# Tuning a nanobody against Stringent starvation protein A

The starting design is a 123-residue nanobody that meets its target, Stringent starvation protein A, mainly through its CDR2 and CDR3 loops.

Target sequence (possibly a single domain): MEKSFYHIVPCSRSARLIRKFRRHGIHFEVEAIPNSDNVRFLFPDLPVKQYHVVHLVFGEAGSPYIEDVHLAIIKVHE

Starting nanobody: QVQLQESGGGLVQAGGSLRVSCAASGRSLSDYTIAWFRQAPGKEREFLAAMLDGDTPVYGDSVRGRFTISRDYAKNSVDLQLDGLRPEDTAVYYCAAIDPDRGFLRAENYDYWGQGTQVTVSS

All structures here are predictions, and each effect on binding is computed from a model's assessment of the interface, not measured. Numbering is sequential along each chain and follows no antibody scheme.

In CDR2, Leu52, Asp53 and Thr56 gather around target Ile18, and Asp53 forms salt bridges with target Arg19 and Arg22. Binder Val58 lies across target Val30, Glu31 and Ala32. In CDR3, Phe104 and Leu105 cover target Cys11, while Arg106 pairs with target Asp37. From the framework, Asp61 meets target Pro34 and Arg64 pairs with target Glu31.

Each variant is built on the best design so far, called the reference, and compared with it.

## 1. L52W, D53Y, L105N

This variant is predicted to be deleterious. It has no reliable pose, so any explanation is an inference from the old contacts. Two large rings may crowd target Ile18, and a polar asparagine may replace leucine poorly against target Cys11.

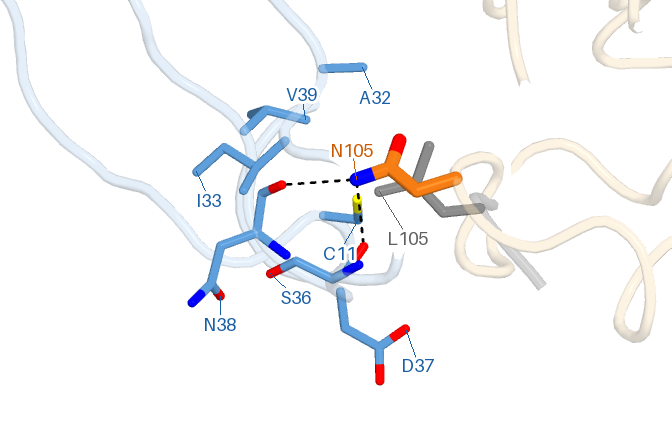
L105N near target Cys11 and Asp37, with the old side chain gray, the new one orange and target residues blue. In every panel, a dashed line is a polar contact in that particular model; the text follows the consensus of the predictions, so the two can differ.

## 2. D53Q, L105H, R106H

The calculation disfavors these substitutions and cannot place the nanobody with confidence. Binder Asp53 and Arg106 both form salt bridges in the reference, which glutamine and a mostly uncharged histidine are unlikely to reproduce.

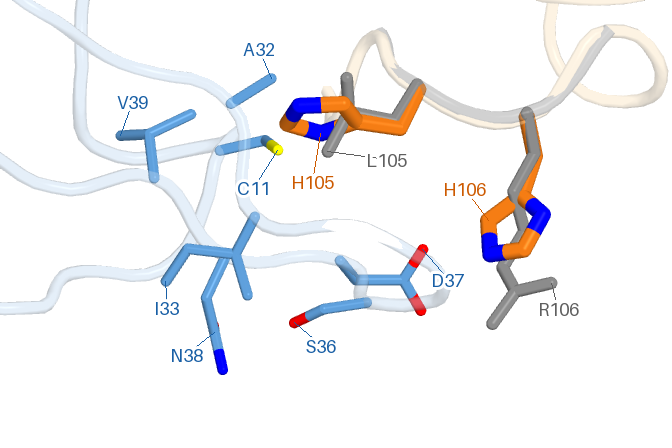
L105H and R106H overlaid on the reference pose, near target Cys11 and Asp37.

## 3. T56I, L105R, R106S

The modelled interaction gets weaker, and its geometry is uncertain. Isoleucine lacks the hydroxyl with which binder Thr56 can hydrogen-bond to target Arg22. Shifting the binder's arginine from 106 to 105 may also spoil the pairing with target Asp37.

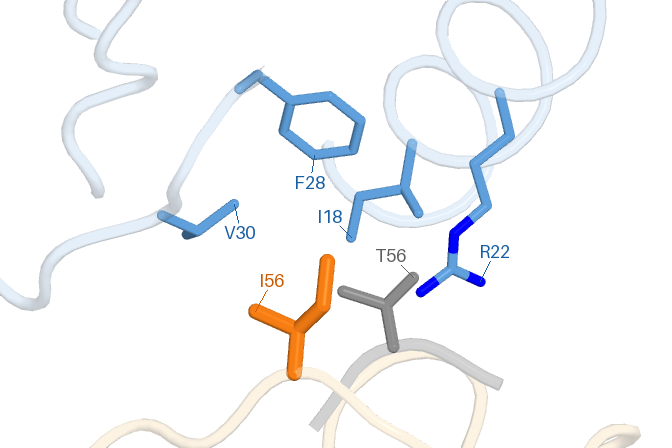
T56I beside target Ile18, Arg22 and Val30.

## 4. V58L, R102K, D111A

Together these are predicted to weaken binding. In the reference, binder Arg102 only grazes the target and Asp111 makes no lasting contact. Leucine might fit the target's Val30 strand differently from valine, but without a dependable pose the cause stays open.

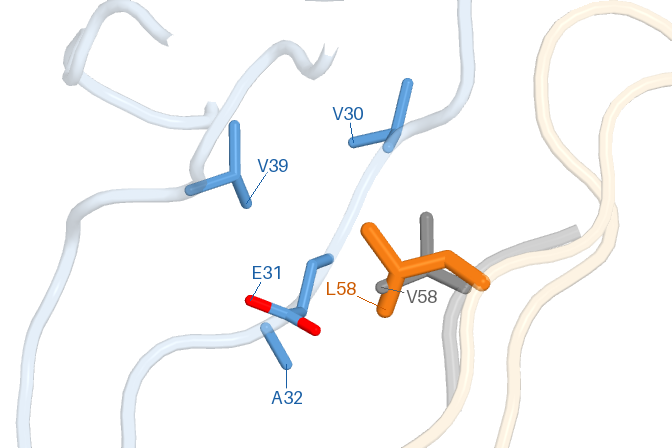
V58L beside target Val30, Glu31, Ala32 and Val39.

## 5. G103T, L105H

This pair is disfavored by the calculation, and no clear binding mode emerges. Threonine may restrict a loop shape that glycine allows, while histidine offers target Cys11 a more polar surface than leucine does.

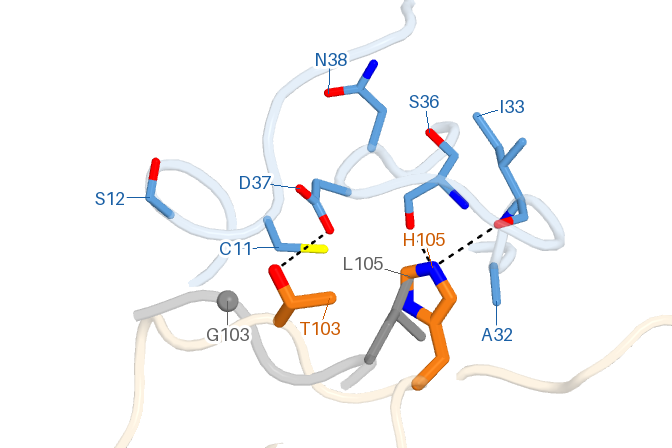
G103T and L105H near target Cys11, Ser12 and Asp37.

## 6. V58F, G103D

The modelled interaction gets much stronger, and this variant becomes the reference. Binder Phe58 keeps valine's contacts and also reaches target Val39, plausibly covering that hydrophobic patch more fully. Binder Asp103 rests against target Cys11, though close to the like charge of target Asp37.

Other binder residues adjust. Asp101 gains a salt bridge to target Arg19, Leu52 meets target Val30 and Asp53 meets target Ala15. Meanwhile Phe104 leaves target Val39, and Arg106 keeps only its charge pairing with target Asp37. Neither substitution can be credited alone.

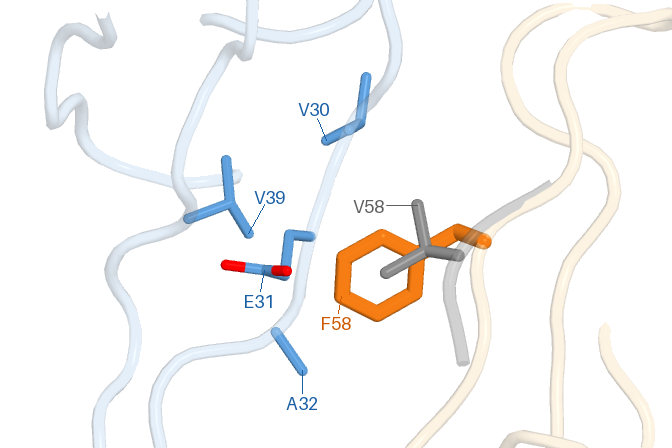
V58F beside target Val30, Glu31, Ala32 and Val39.

## 7. D53W, D101E, D103G

This combination is predicted to be strongly deleterious. It alters both binder aspartates that pair with target Arg19 and removes the Asp103 side chain from beside target Cys11. The resulting pose is too uncertain to show what, if anything, replaces those contacts.

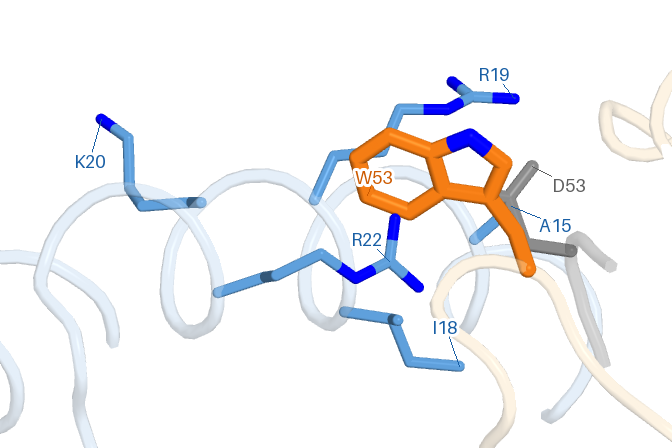
D53W overlaid on the reference pose, near target Ala15, Ile18, Arg19 and Arg22.

## 8. P57M, R102M, D103Q

The calculation strongly disfavors this set and finds no convincing placement. Binder Pro57 and Arg102 only brush the target in the reference, so their contacts explain little. Losing proline may loosen CDR2, and removing two charges may reshape CDR3.

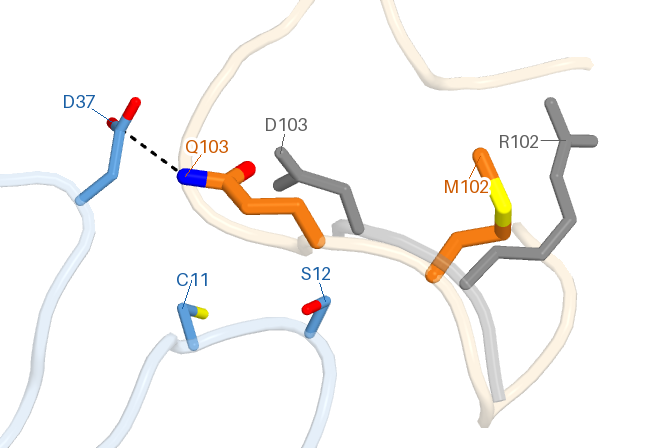
R102M and D103Q near target Cys11, Ser12 and Asp37.

## 9. G54E, F58L, D103G

Binding is predicted to weaken sharply. Binder Leu58 falls short of target Val39, which binder Phe104 touches again, and Gly103 hardly reaches target Cys11. Target Arg19 loses its salt bridge with binder Asp101 and its packing with Asp53, while the new Glu54 finds no steady partner. The pattern suggests that the ring at 58 matters, without isolating it.

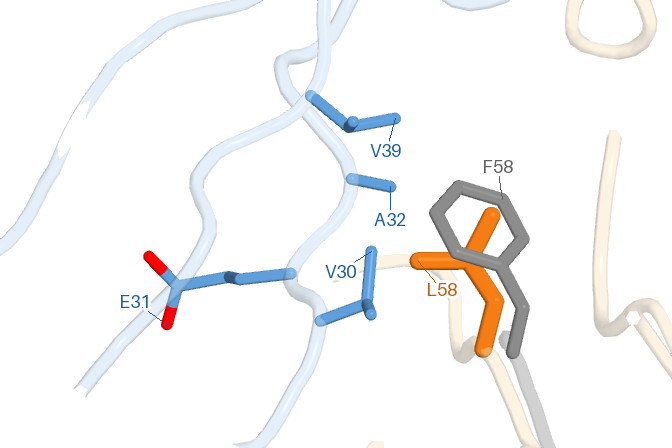
F58L beside target Val30, Glu31, Ala32 and Val39.

## 10. D53N, R102Y, D103E

Here the modelled interaction gets much weaker, with no settled pose. Asparagine gives up the charge facing target Arg19 and Arg22 and adds no packing surface in return. The longer Glu103 side chain might also bring the binder's negative charge nearer target Asp37.

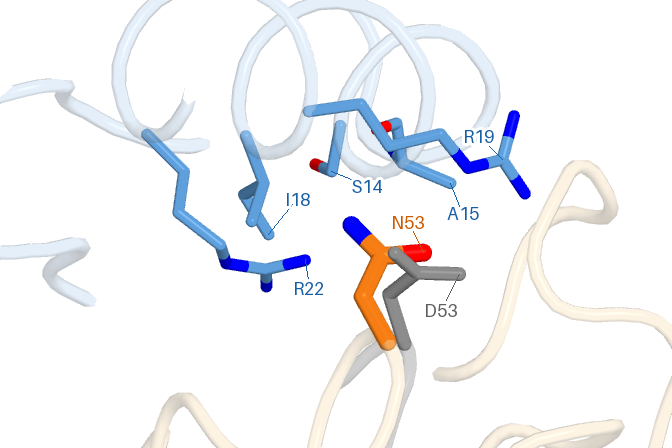
D53N overlaid on the reference pose, near target Ile18, Arg19 and Arg22.

## 11. D53W, D101E

This pair is strongly disfavored by the calculation, again without a trustworthy structure. It repeats variant 7 but keeps binder Asp103, so changing both partners of target Arg19 is enough for a large predicted loss in this background.

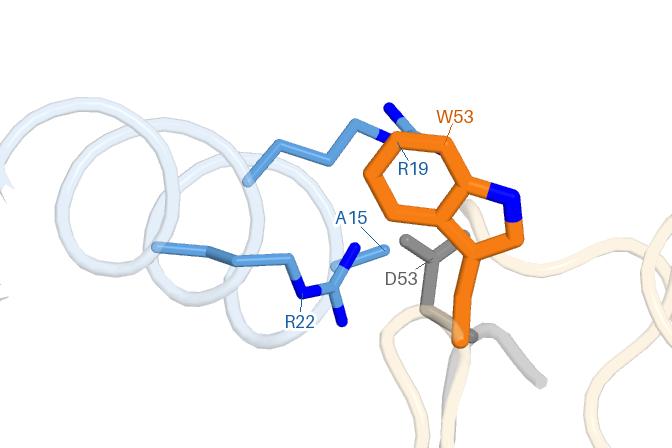
D53W overlaid on the reference pose, near target Ala15, Arg19 and Arg22.

## 12. D103R, L105K, R106D

These charge changes are predicted to be highly deleterious, and the pose is unresolved. Aspartate at binder position 106 may repel target Asp37 where arginine attracts it, and lysine puts a charge where leucine covers target Cys11.

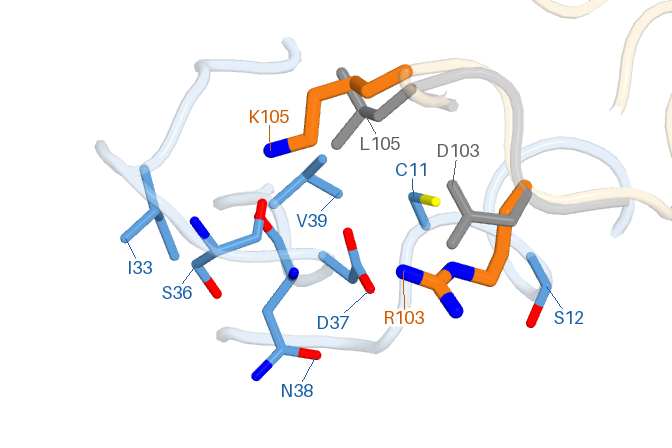
D103R and L105K overlaid on the reference pose, near target Cys11 and Asp37.

## 13. D101E, D103G, R106K

This set is predicted to strengthen binding, and all three substitutions carry forward. Binder Glu101 packs against target Arg16 and forms a salt bridge there, whereas the shorter aspartate pairs with target Arg19. Restoring binder Gly103 plausibly relieves repulsion from target Asp37, although Lys106 only skims that residue and the salt bridge is lost. Binder Asp53 regains contact with target Ile18 and a backbone hydrogen bond to target Arg22.

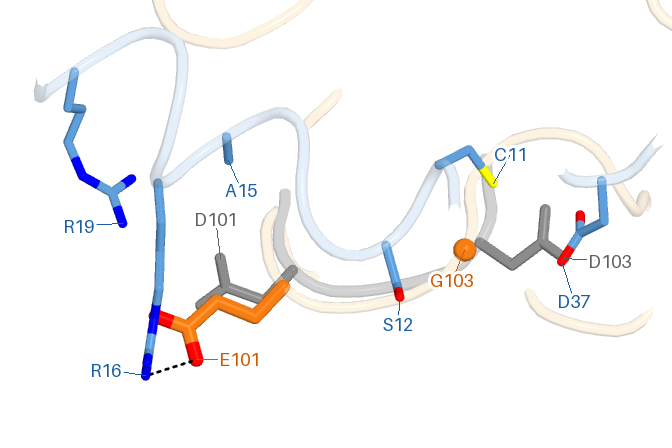
D101E and D103G near target Cys11, Arg16, Arg19 and Asp37.

## 14. S28P, I34V, D53W

The calculation heavily disfavors this variant and leaves its placement in doubt. Tryptophan cannot keep aspartate's salt bridges to target Arg19 and Arg22. Binder Ser28 and Ile34, in CDR1, have no stable target contacts, so any effect there is probably indirect, perhaps through proline constraining the loop.

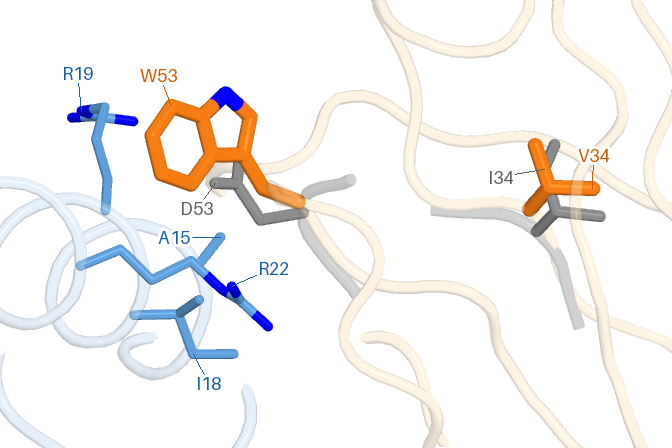
D53W and I34V, shown with target Ala15, Ile18, Arg19 and Arg22.

## 15. L52F, D53E, F58M

The modelled interaction becomes far weaker, and no pose is reliable. Each substitution preserves charge or hydrophobic character, yet all reshape CDR2 side chains that press against the target. Shape may therefore matter here as much as chemical class.

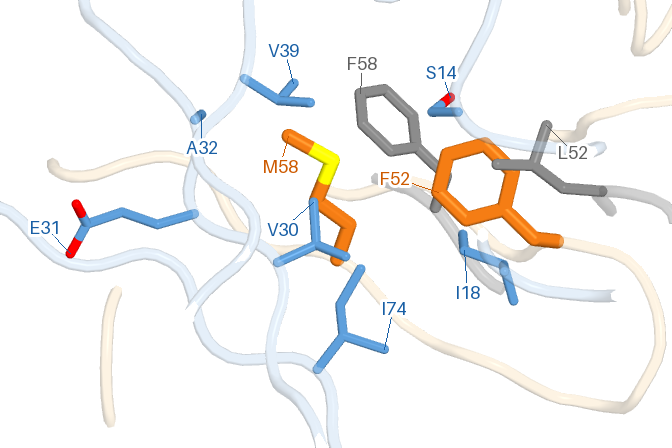
L52F and F58M near target Ile18, Val30 and Val39.

## 16. L29S, I34V, D53W

This variant is predicted to be beneficial and becomes the reference. Binder Trp53 loses the salt bridges but lies against target Ala15, Ile18 and Arg19, while the backbone of binder Gly54 takes over the hydrogen bond to target Arg22. A broad ring on the helix may compensate for the missing charge.

Binder Ser29 and Val34 make no steady target contact. Variant 14 differs only in carrying S28P instead of L29S, so CDR1 influences the outcome in a way the contacts do not explain.

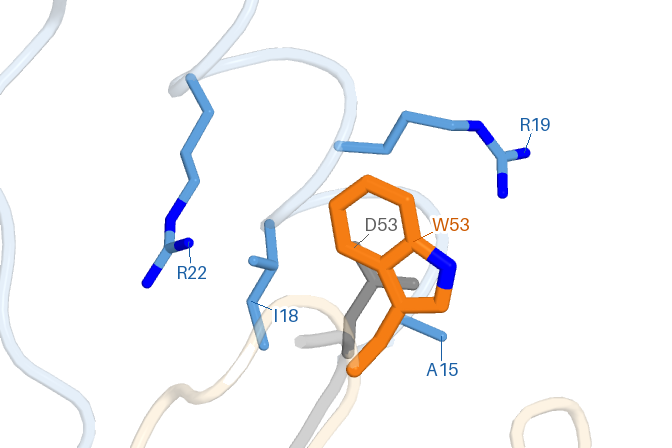
D53W beside target Ala15, Ile18, Arg19 and Arg22.

## The resulting design

Variant 16 is the best overall and is strongly favored over the start by the calculation. It carries L29S, I34V, D53W, V58F, D101E and R106K, and its interface is confidently predicted.

Final nanobody: QVQLQESGGGLVQAGGSLRVSCAASGRSSSDYTVAWFRQAPGKEREFLAAMLWGDTPFYGDSVRGRFTISRDYAKNSVDLQLDGLRPEDTAVYYCAAIDPERGFLKAENYDYWGQGTQVTVSS

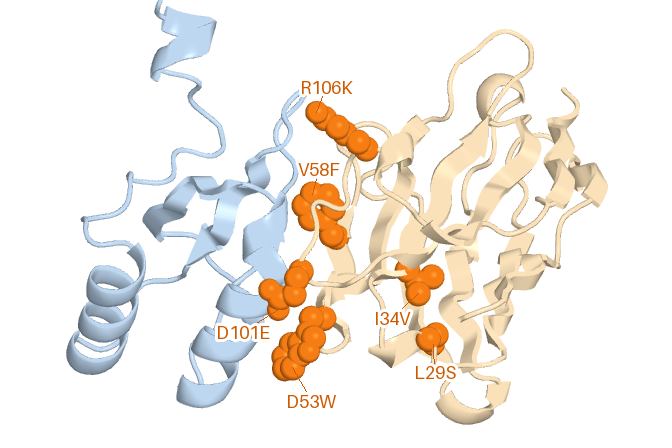
The final complex, with the target pale blue, the binder pale orange and side chains that differ from the start as orange spheres.

## What this target wants

In CDR2, the predictions favor hydrophobic packing edged with hydrogen bonds. Binder Phe58 spans target Val30, Ala32 and Val39, Leu52 covers target Ile18, and Thr56 and the Gly54 backbone engage target Arg22. Binder position 53 can meet the target helix with an aspartate or a tryptophan, although tryptophan is favored only in the variant containing L29S.

In CDR3, the favored arrangement has an acidic Glu101 reaching target Arg16, a small Gly103, hydrophobic Phe104 and Leu105 on target Cys11, and a basic residue at 106 beside target Asp37.

The calculations argue against polar or charged residues at binder position 105, loss of the positive charge at 106, aromatic rings at 52, and leucine or methionine at 58. Every variant combines substitutions, so these preferences are inferences that may depend on the surrounding sequence.